# Binder replacements at the interface with a pRiA4b ORF-3-like protein

The target is a plasmid pRiA4b ORF-3-like protein from Hyphomicrobiales.

Target sequence: MVLKSTTKRRSPTILQFRIFLKDVSPMVWRRVQVPSTMTLREFHGVLQVVMGWESIHLYQFVIRTVRYGSWETAANSPKVALDDLKLGKGSRFLYEYDLNIPWEHEIRLEERGSVKPETRYPNCPGGDGNCPQEDCGGPEGWMWRQDNAFGYEMVEDGGDAGRCVAPAVP

Starting minibinder: MNIKMLALLIPKETPLSNGDKEVEFRVMYLDEDTDKYIILTVTAIVPKDKNVQDEVYKIADEILEELRKQ

Here is the predicted structure of the unmutated complex.
């Protein structure tokens, strides 16, 4: 028998997620790789960084109908590790930021893998699309601005969509 | 005092005519005692003979130490 141990207790895995910003065109997406030991609280921070946002609004994750996030929303504590959520490849869940004028993200688990030597996590190995400014009036505001900025670039770039490489930090 | 670095992203590197690089990076720290996030956007000039990631992490670590002294 191959000496594979069940290492859940001591060895983190790397989770690769695809993040799609909903109701926005052109498509805005990011790919991140994070340790499975990361909590949803910490994952919120990673999501804010890759979207170019400042974490100034409330947030929540909705995972199999359970809400985790800002205490002000009566959600469950976000101090839950991703590993404890028992996500399988292809699992999808929702991340909402700014609960008054929400930015909704679909997050999909693409891959699980081992920690690679010499690689820092979290990192952002891919992405596309310019992220909206977080206070531009939500998806409707962003889409209106793009439709009404015909002929000239009048929208400030909320994030650099072409470079989503973030060095890993534990 | 109980602050950790959560994430660091380098969205832009711009080569300068002398071979140096102007690097913009974003770094997020979490104050674990208050649950507050601290996000900074930093621009630095990295000499051509230095590795960009190494220099960026060096700067981010220096900032972390200063934050911890508050």
């Amino acid at each position: 028998m191959v000496l594979k141990s069940t290492t859940k207790r001591r060895s983190p895995t790397i989770l690769q997620f695809r993040i799609f910003l909903k109701d926005v065109s052109p498509m805005v997406w990011r790919r991140v790789q994070v340790p499975s030991t990361m909590t949803l609280r910490e994952f919120h921070g990673v999501l804010q960084v890759v979207m170019g946002w400042e974490s100034i609004h409330l947030y929540q994750f909705v995972i199999r109908t359970v809400r985790y996030g800002s205490w002000e929303t009566a959600a469950n504590s976000p101090k839950v590790a991703l590993d404890d959520l028992k996500l399988g490849k292809g699992s999808r869940f929702l991340y909402e930021y700014d609960l008054n004028i929400p930015w909704e993200h679909e997050i999909r688990l693409e891959e699980r893998g081992s920690v690679k030597p010499e690689t820092r996590y979290p990192n952002c190995p891919g992405g596309d699309g310019n992220c909206p400014q977080e206070d531009c009036g939500g998806p409707e505001g962003w889409m209106w601005r793009q439709d009404n900025a015909f002929g000239y670039e009048m929208v400030e770039d909320g994030g650099d969509a072409g470079r989503c490489v973030a060095p890993a930090v534990p | 005092m109980n602050i950790k670095m959560l994430a660091l992203l380098i969205p832009k590197e711009t080569p300068l005519s002398n071979g140096d690089k102007e690097v913009e990076f974003r770094v997020m720290y979490l104050d674990e005692d208050t649950d507050k996030y601290i996000i900074l956007t930093v621009t630095a000039i990295v000499p051509k003979d230095k590795n960009v990631q190494d220099e960026v992490y060096k700067i981010a670590d220096e900032i972390l130490e200063e934050l911890r002294k508050q």

Every structure and binding outcome here is computed, not measured.

## The first strand and the loop beside target Arg41

The first candidate carries P11E and E32L. In the starting binder, Pro11 on the first strand grazes target Asp160, while loop residue Glu32 forms a salt bridge with target Arg41 but lies near the like charge of target Glu42.

The candidate scores far above the start and becomes the incumbent, the design on which further replacements are made. Glu11 has no steady target contact, and Leu32 only brushes Arg41. The pose shifts, separating binder Leu9 from target Cys164 and binder Tyr57 from target Pro167. Relief of repulsion from Glu42 may contribute, but neither replacement can be credited alone.

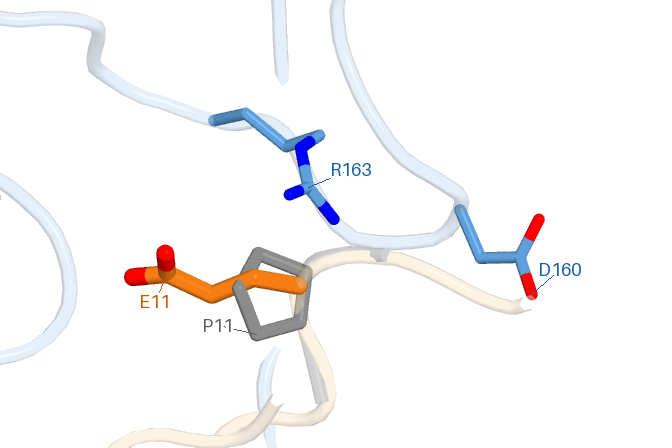
P11E is shown near target Asp160 and Arg163, with the old side chain gray, the new one orange and target residues blue. Only one of the repeated predictions is pictured each time, with dashes for its possible hydrogen bonds; the description keeps to bonds found in a majority of the models.

The next candidate combines E11D and R26H. Binder Glu11 has no regular partner, whereas Arg26, on the second strand, lies against target Gly52, hydrogen-bonds to the backbone of target Trp53 and forms a salt bridge with target Glu54.

It scores about level with the incumbent, which stays. Asp11 lightly touches target Gly162 and Arg163, and His26 rests on target Val49 and hydrogen-bonds to its backbone. These contacts may offset those the arginine made.

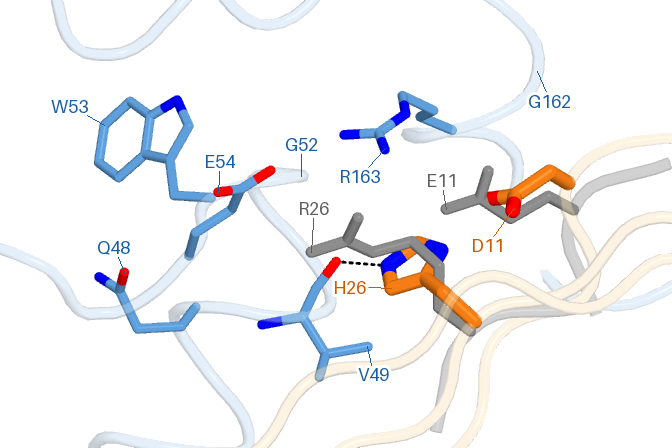
R26H and E11D are shown with target Val49, Gly52, Trp53, Glu54, Gly162 and Arg163.

## The sheet and loop facing the target helix

Replacements K4D and M28Q alter two binder residues facing the target helix. Lys4 lies against target Glu42 in a salt bridge, and Met28 covers target Gly45 and Val49.

Predicted binding is far weaker. The binder cannot be placed reliably, so its new contacts are unknown. An aspartate could repel Glu42, and a polar glutamine could suit the nonpolar patch poorly, but the two effects are not separated.

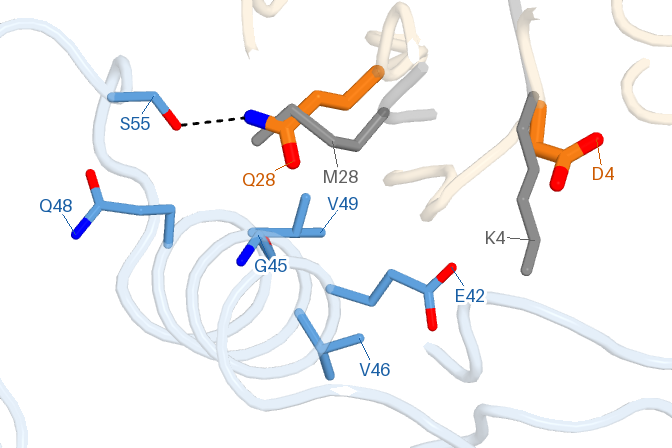
M28Q and K4D appear with target residues including Glu42, Gly45 and Val49.

Another candidate pairs E11G with L32R. Binder Glu11 makes no lasting target contact, and Leu32 just reaches target Arg41.

This pair scores far below the incumbent, and its binding orientation is uncertain. Arg32 would bring a positive charge near Arg41, and glycine may loosen the first strand; either could account for the loss.

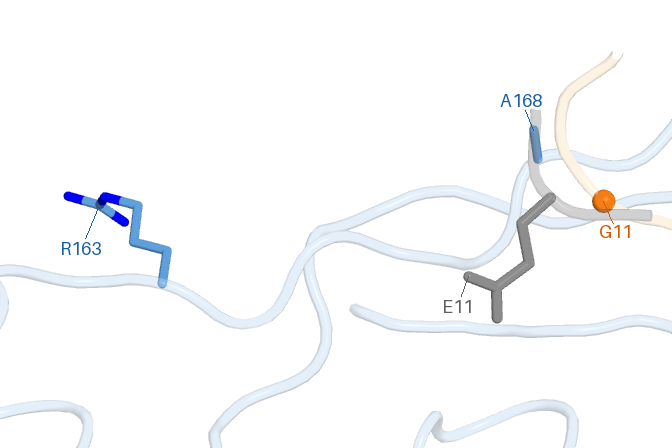
E11G is drawn with target Arg163 and Ala168.

On the binder's second strand, M28T and L30M replace the methionine over target Gly45 and Val49 and the leucine against target Arg41.

The candidate is predicted to bind far more weakly, and no dependable model of the complex emerges. Threonine may be too short to cover the helix surface, although the more flexible methionine at position 30 could also be responsible.

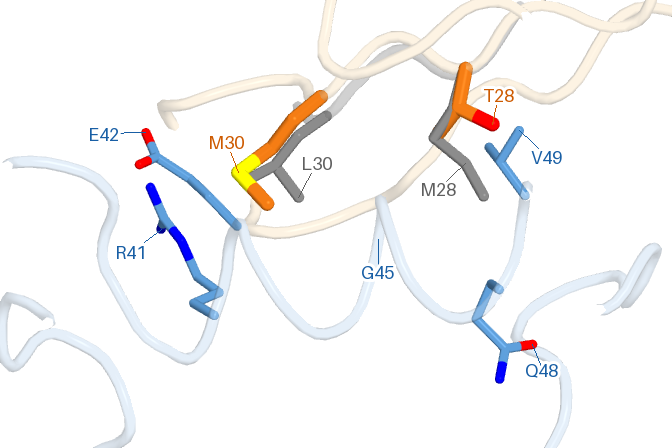
M28T and L30M are shown with target Arg41, Glu42, Gly45, Gln48 and Val49.

The single replacement L32V shortens the binder loop residue that grazes target Arg41.

It scores far below the incumbent. Val32 touches Arg41 just as lightly, so the contacts do not explain the drop. Even a conservative change can evidently matter at this position.

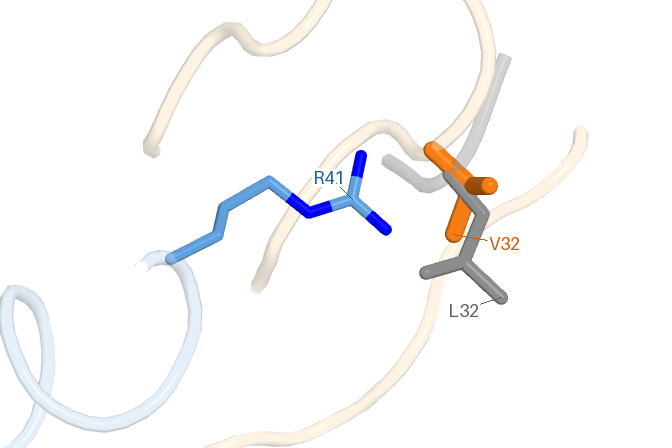
L32V is shown beside target Arg41.

## The flanks at target Arg41, Glu42 and Arg120

D35E and Y57L are tested together. Asp35, on the binder's third strand, forms a salt bridge with target Arg41, and Tyr57, on the binder's helix, leans on target Arg120.

The modelled binding is much weaker than the incumbent's. Glu35 pairs with target Arg41 and Lys79, and Leu57 meets target Arg120 and Val165. In the shifted pose, binder Leu8 gains packing and a backbone hydrogen bond with Val165, and binder Leu9 reaches target Gly162. These gains leave the loss unexplained and show that added contacts need not improve a design.

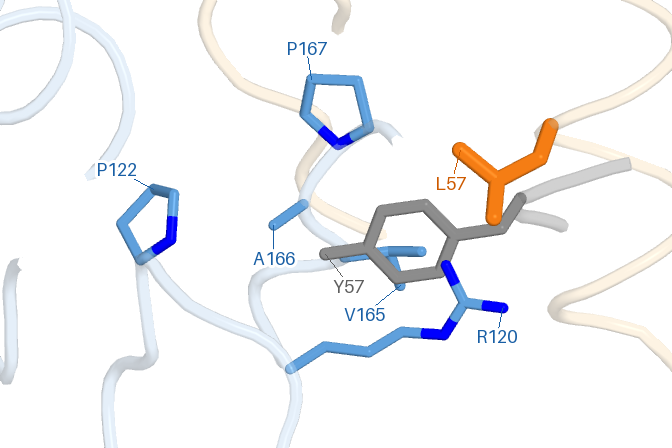
Y57L appears with target Arg120, Pro122, Val165, Ala166 and Pro167.

L6V trims a residue on the binder's first strand that rests against target Glu42.

This candidate scores far above the incumbent and takes its place. Val6 still contacts Glu42, but the pose shifts, and binder Leu32 and Tyr37 now settle against target Arg41. Valine is well suited to a β-strand, and its smaller size may let the sheet seat more closely on the target helix.

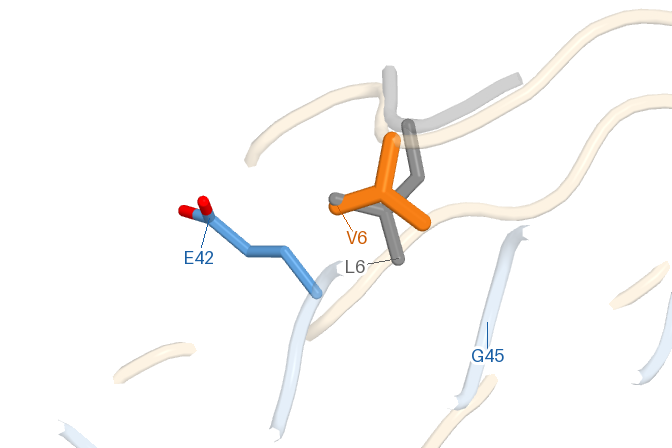
L6V is drawn with target Glu42 and Gly45.

The next replacements are I10V on the binder's first strand and Q53E on its helix. Neither original residue contacts the target consistently.

The candidate is predicted to bind more tightly, and both replacements carry forward in the new incumbent. Val10 brushes target Val165, while Glu53 lies along target Arg120 and forms a salt bridge with it. The new charge pair is a plausible contributor, though it is not tested apart from I10V.

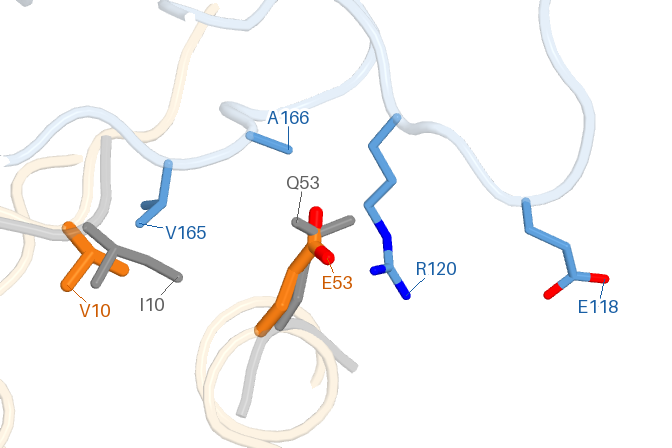
Q53E and I10V are shown with target Glu118, Arg120, Val165 and Ala166.

## The binder's first strand and helix

M5R and L9F both fall on the binder's first strand. Met5 has no steady partner on the target, and Leu9 sits against target Val49.

The pair scores below the incumbent. Arg5 remains unengaged, while Phe9 spreads across target Val46, Val49, Val50, Asn123 and Cys124 in a shifted pose. Accommodating the ring may disturb the fit elsewhere, but a cost from Arg5 cannot be excluded.

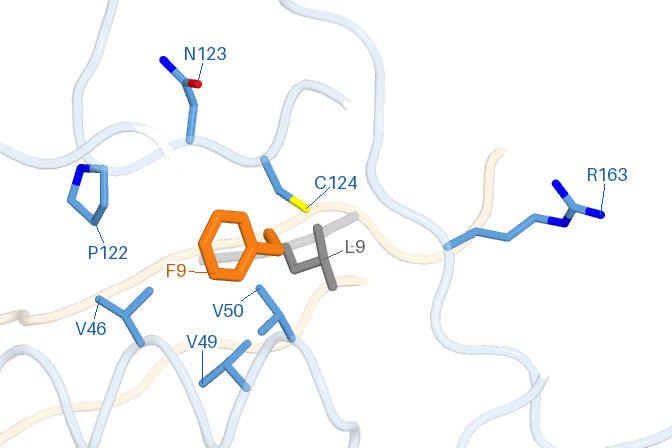
L9F appears among target residues including Val46, Val49, Val50, Asn123 and Cys124.

A further candidate carries L8V and D54L. Binder Leu8 has no persistent target contact, whereas helix residue Asp54 forms a salt bridge with target Arg120.

Binding is predicted to be far weaker. Val8 finds no regular partner, Leu54 only skims target Glu118 and Arg120, and binder Glu53 loses both its packing and its salt bridge with Arg120. This suggests that the neighbouring acids hold the arginine together, although L8V may share in the loss.

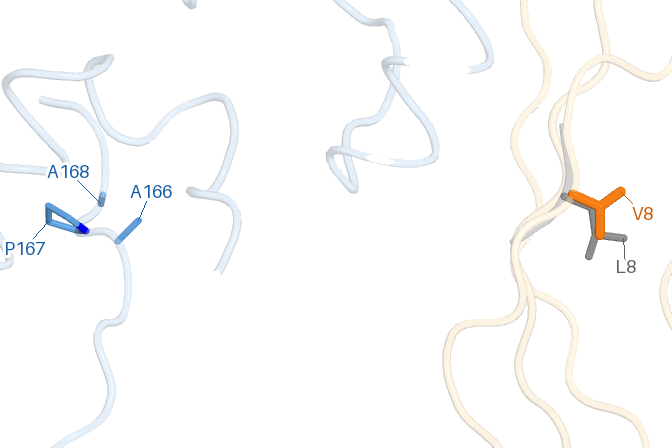
L8V is shown with target Ala166, Pro167 and Ala168.

L8A and E53K shrink the binder's unengaged Leu8 and reverse the charge of Glu53, which lies against target Arg120 in a salt bridge.

The result scores far below the incumbent. Ala8 grazes target Val165, Lys53 rests on target Val165 and Pro167, and binder Asp54 loses its own bridge to Arg120. A positive side chain probably suits this site poorly, though position 8 again changes alongside it.

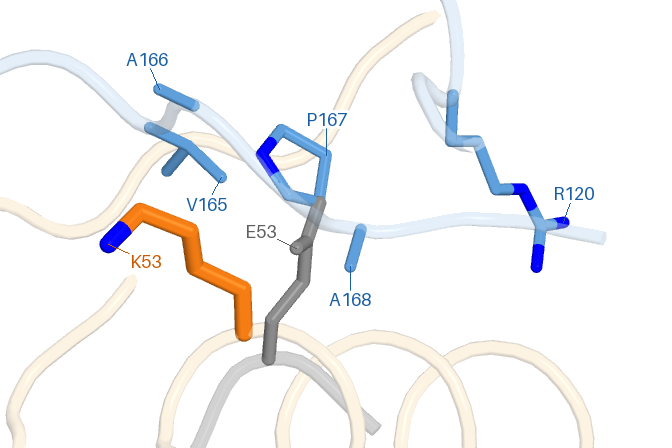
E53K is drawn with target residues including Arg120, Val165 and Pro167.

In the candidate with K4E and M5F, an acid replaces the binder lysine that packs and pairs with target Glu42, and a ring replaces a methionine with no steady contact.

It is expected to bind far more weakly. Glu4 stays against Glu42, putting like charges together, and Phe5 lightly touches target Pro122. Binder Leu32 also loses the packing and backbone hydrogen bond it makes with target Arg41 in the incumbent. Repulsion would fit both this result and the earlier one with K4D, but neither acid is tested alone.

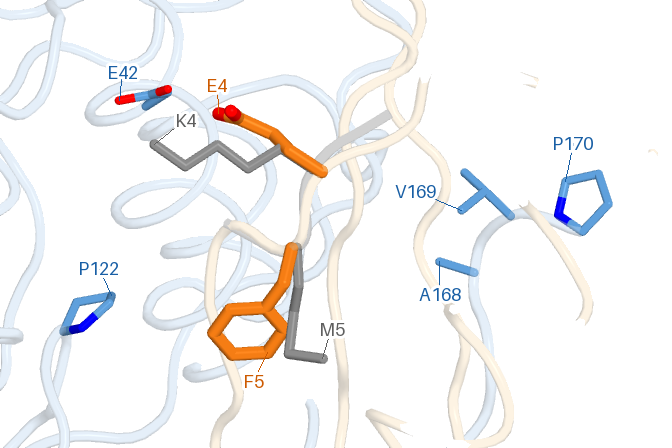
K4E and M5F are shown with target Glu42, Pro122, Ala168, Val169 and Pro170.

## The binder loop and the interface rim

L32P places proline in the binder loop, where Leu32 lies against target Arg41 and makes a backbone hydrogen bond to it.

The candidate scores far below the incumbent. Pro32 keeps the hydrogen bond but not the packing, and binder Val6 loses contact with target Gly45. The hydrogen bond alone appears insufficient, and proline's rigidity may also alter how the loop sits.

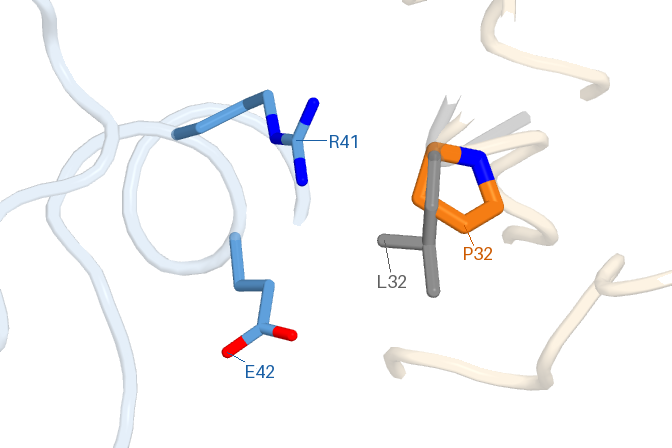
L32P appears beside target Arg41 and Glu42.

L32W puts a large aromatic side chain in place of the same binder leucine, with its packing and backbone hydrogen bond to target Arg41.

Predicted binding is much weaker. Trp32 contacts target Arg41 and Glu42 but lacks the hydrogen bond, and binder Lys4 loses its packing and salt bridge with Glu42. The ring may crowd out the lysine, consistent with a site that suits leucine's particular shape more than hydrophobicity in general.

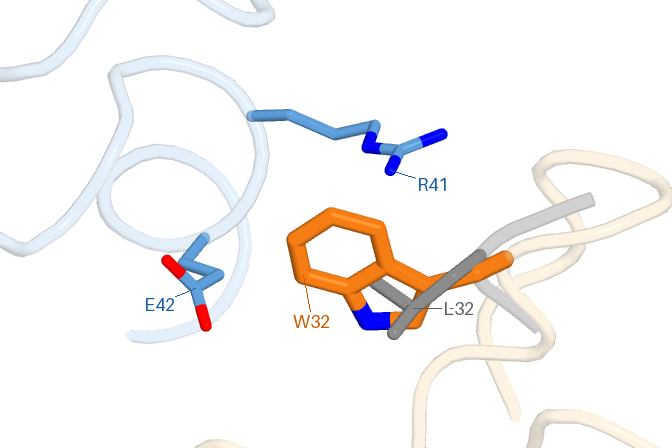
L32W is drawn with target Arg41 and Glu42.

K12R exchanges one positive side chain for another on the binder's first strand, where Lys12 has no steady target contact.

The candidate scores about the same as the incumbent, which is retained. Arg12 also finds no lasting partner, as expected for a conservative change outside the contact surface.

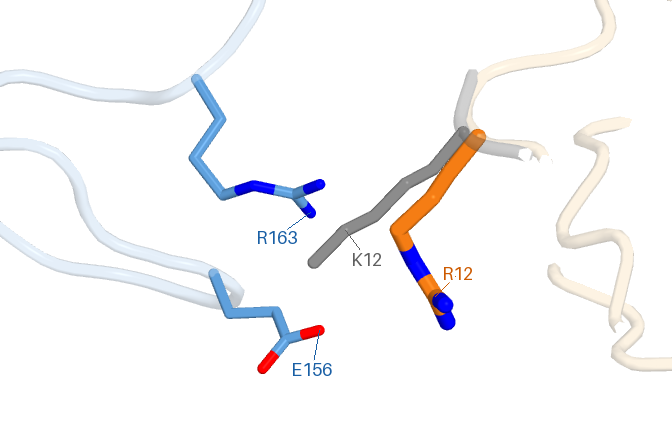
K12R is shown with target Glu156 and Arg163.

## The whole interface

The best design carries L6V, I10V, P11E, E32L and Q53E. It scores far above the start, and its interface is modelled with confidence.

Final sequence: MNIKMVALLVEKETPLSNGDKEVEFRVMYLDLDTDKYIILTVTAIVPKDKNVEDEVYKIADEILEELRKQ

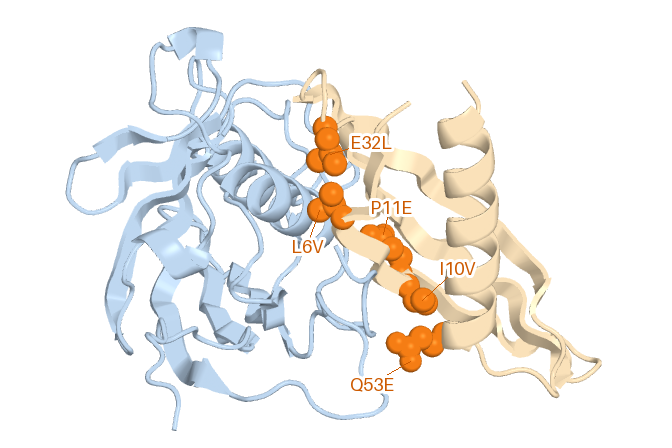
The final complex is shown with the target pale blue, the binder pale orange and side chains that differ from the start as orange spheres.

The predictions favor a binder sheet that covers the target helix with mostly nonpolar side chains. Binder Val6, Ala7, Leu9 and Met28 together cover target Gly45, Val46 and Val49, with valine clearly preferred to leucine at position 6. Binder Leu30, Leu32 and Tyr37 surround target Arg41, and binder Asp35 supplies its countercharge.

Around this patch, the predictions favor complementary charges: binder Lys4 opposite target Glu42, and binder Glu53 and Asp54 opposite target Arg120, with binder Tyr57 alongside. Binder Arg26 and Ile39 meet target Glu54, though histidine at position 26 is tolerated in combination with E11D.

The clearest changes to avoid are valine, proline and tryptophan at binder position 32. On the less direct evidence of paired replacements, the predictions also disfavor an acid at position 4, a polar residue at 28, a bulky ring at 9, and the loss of either acid facing target Arg120.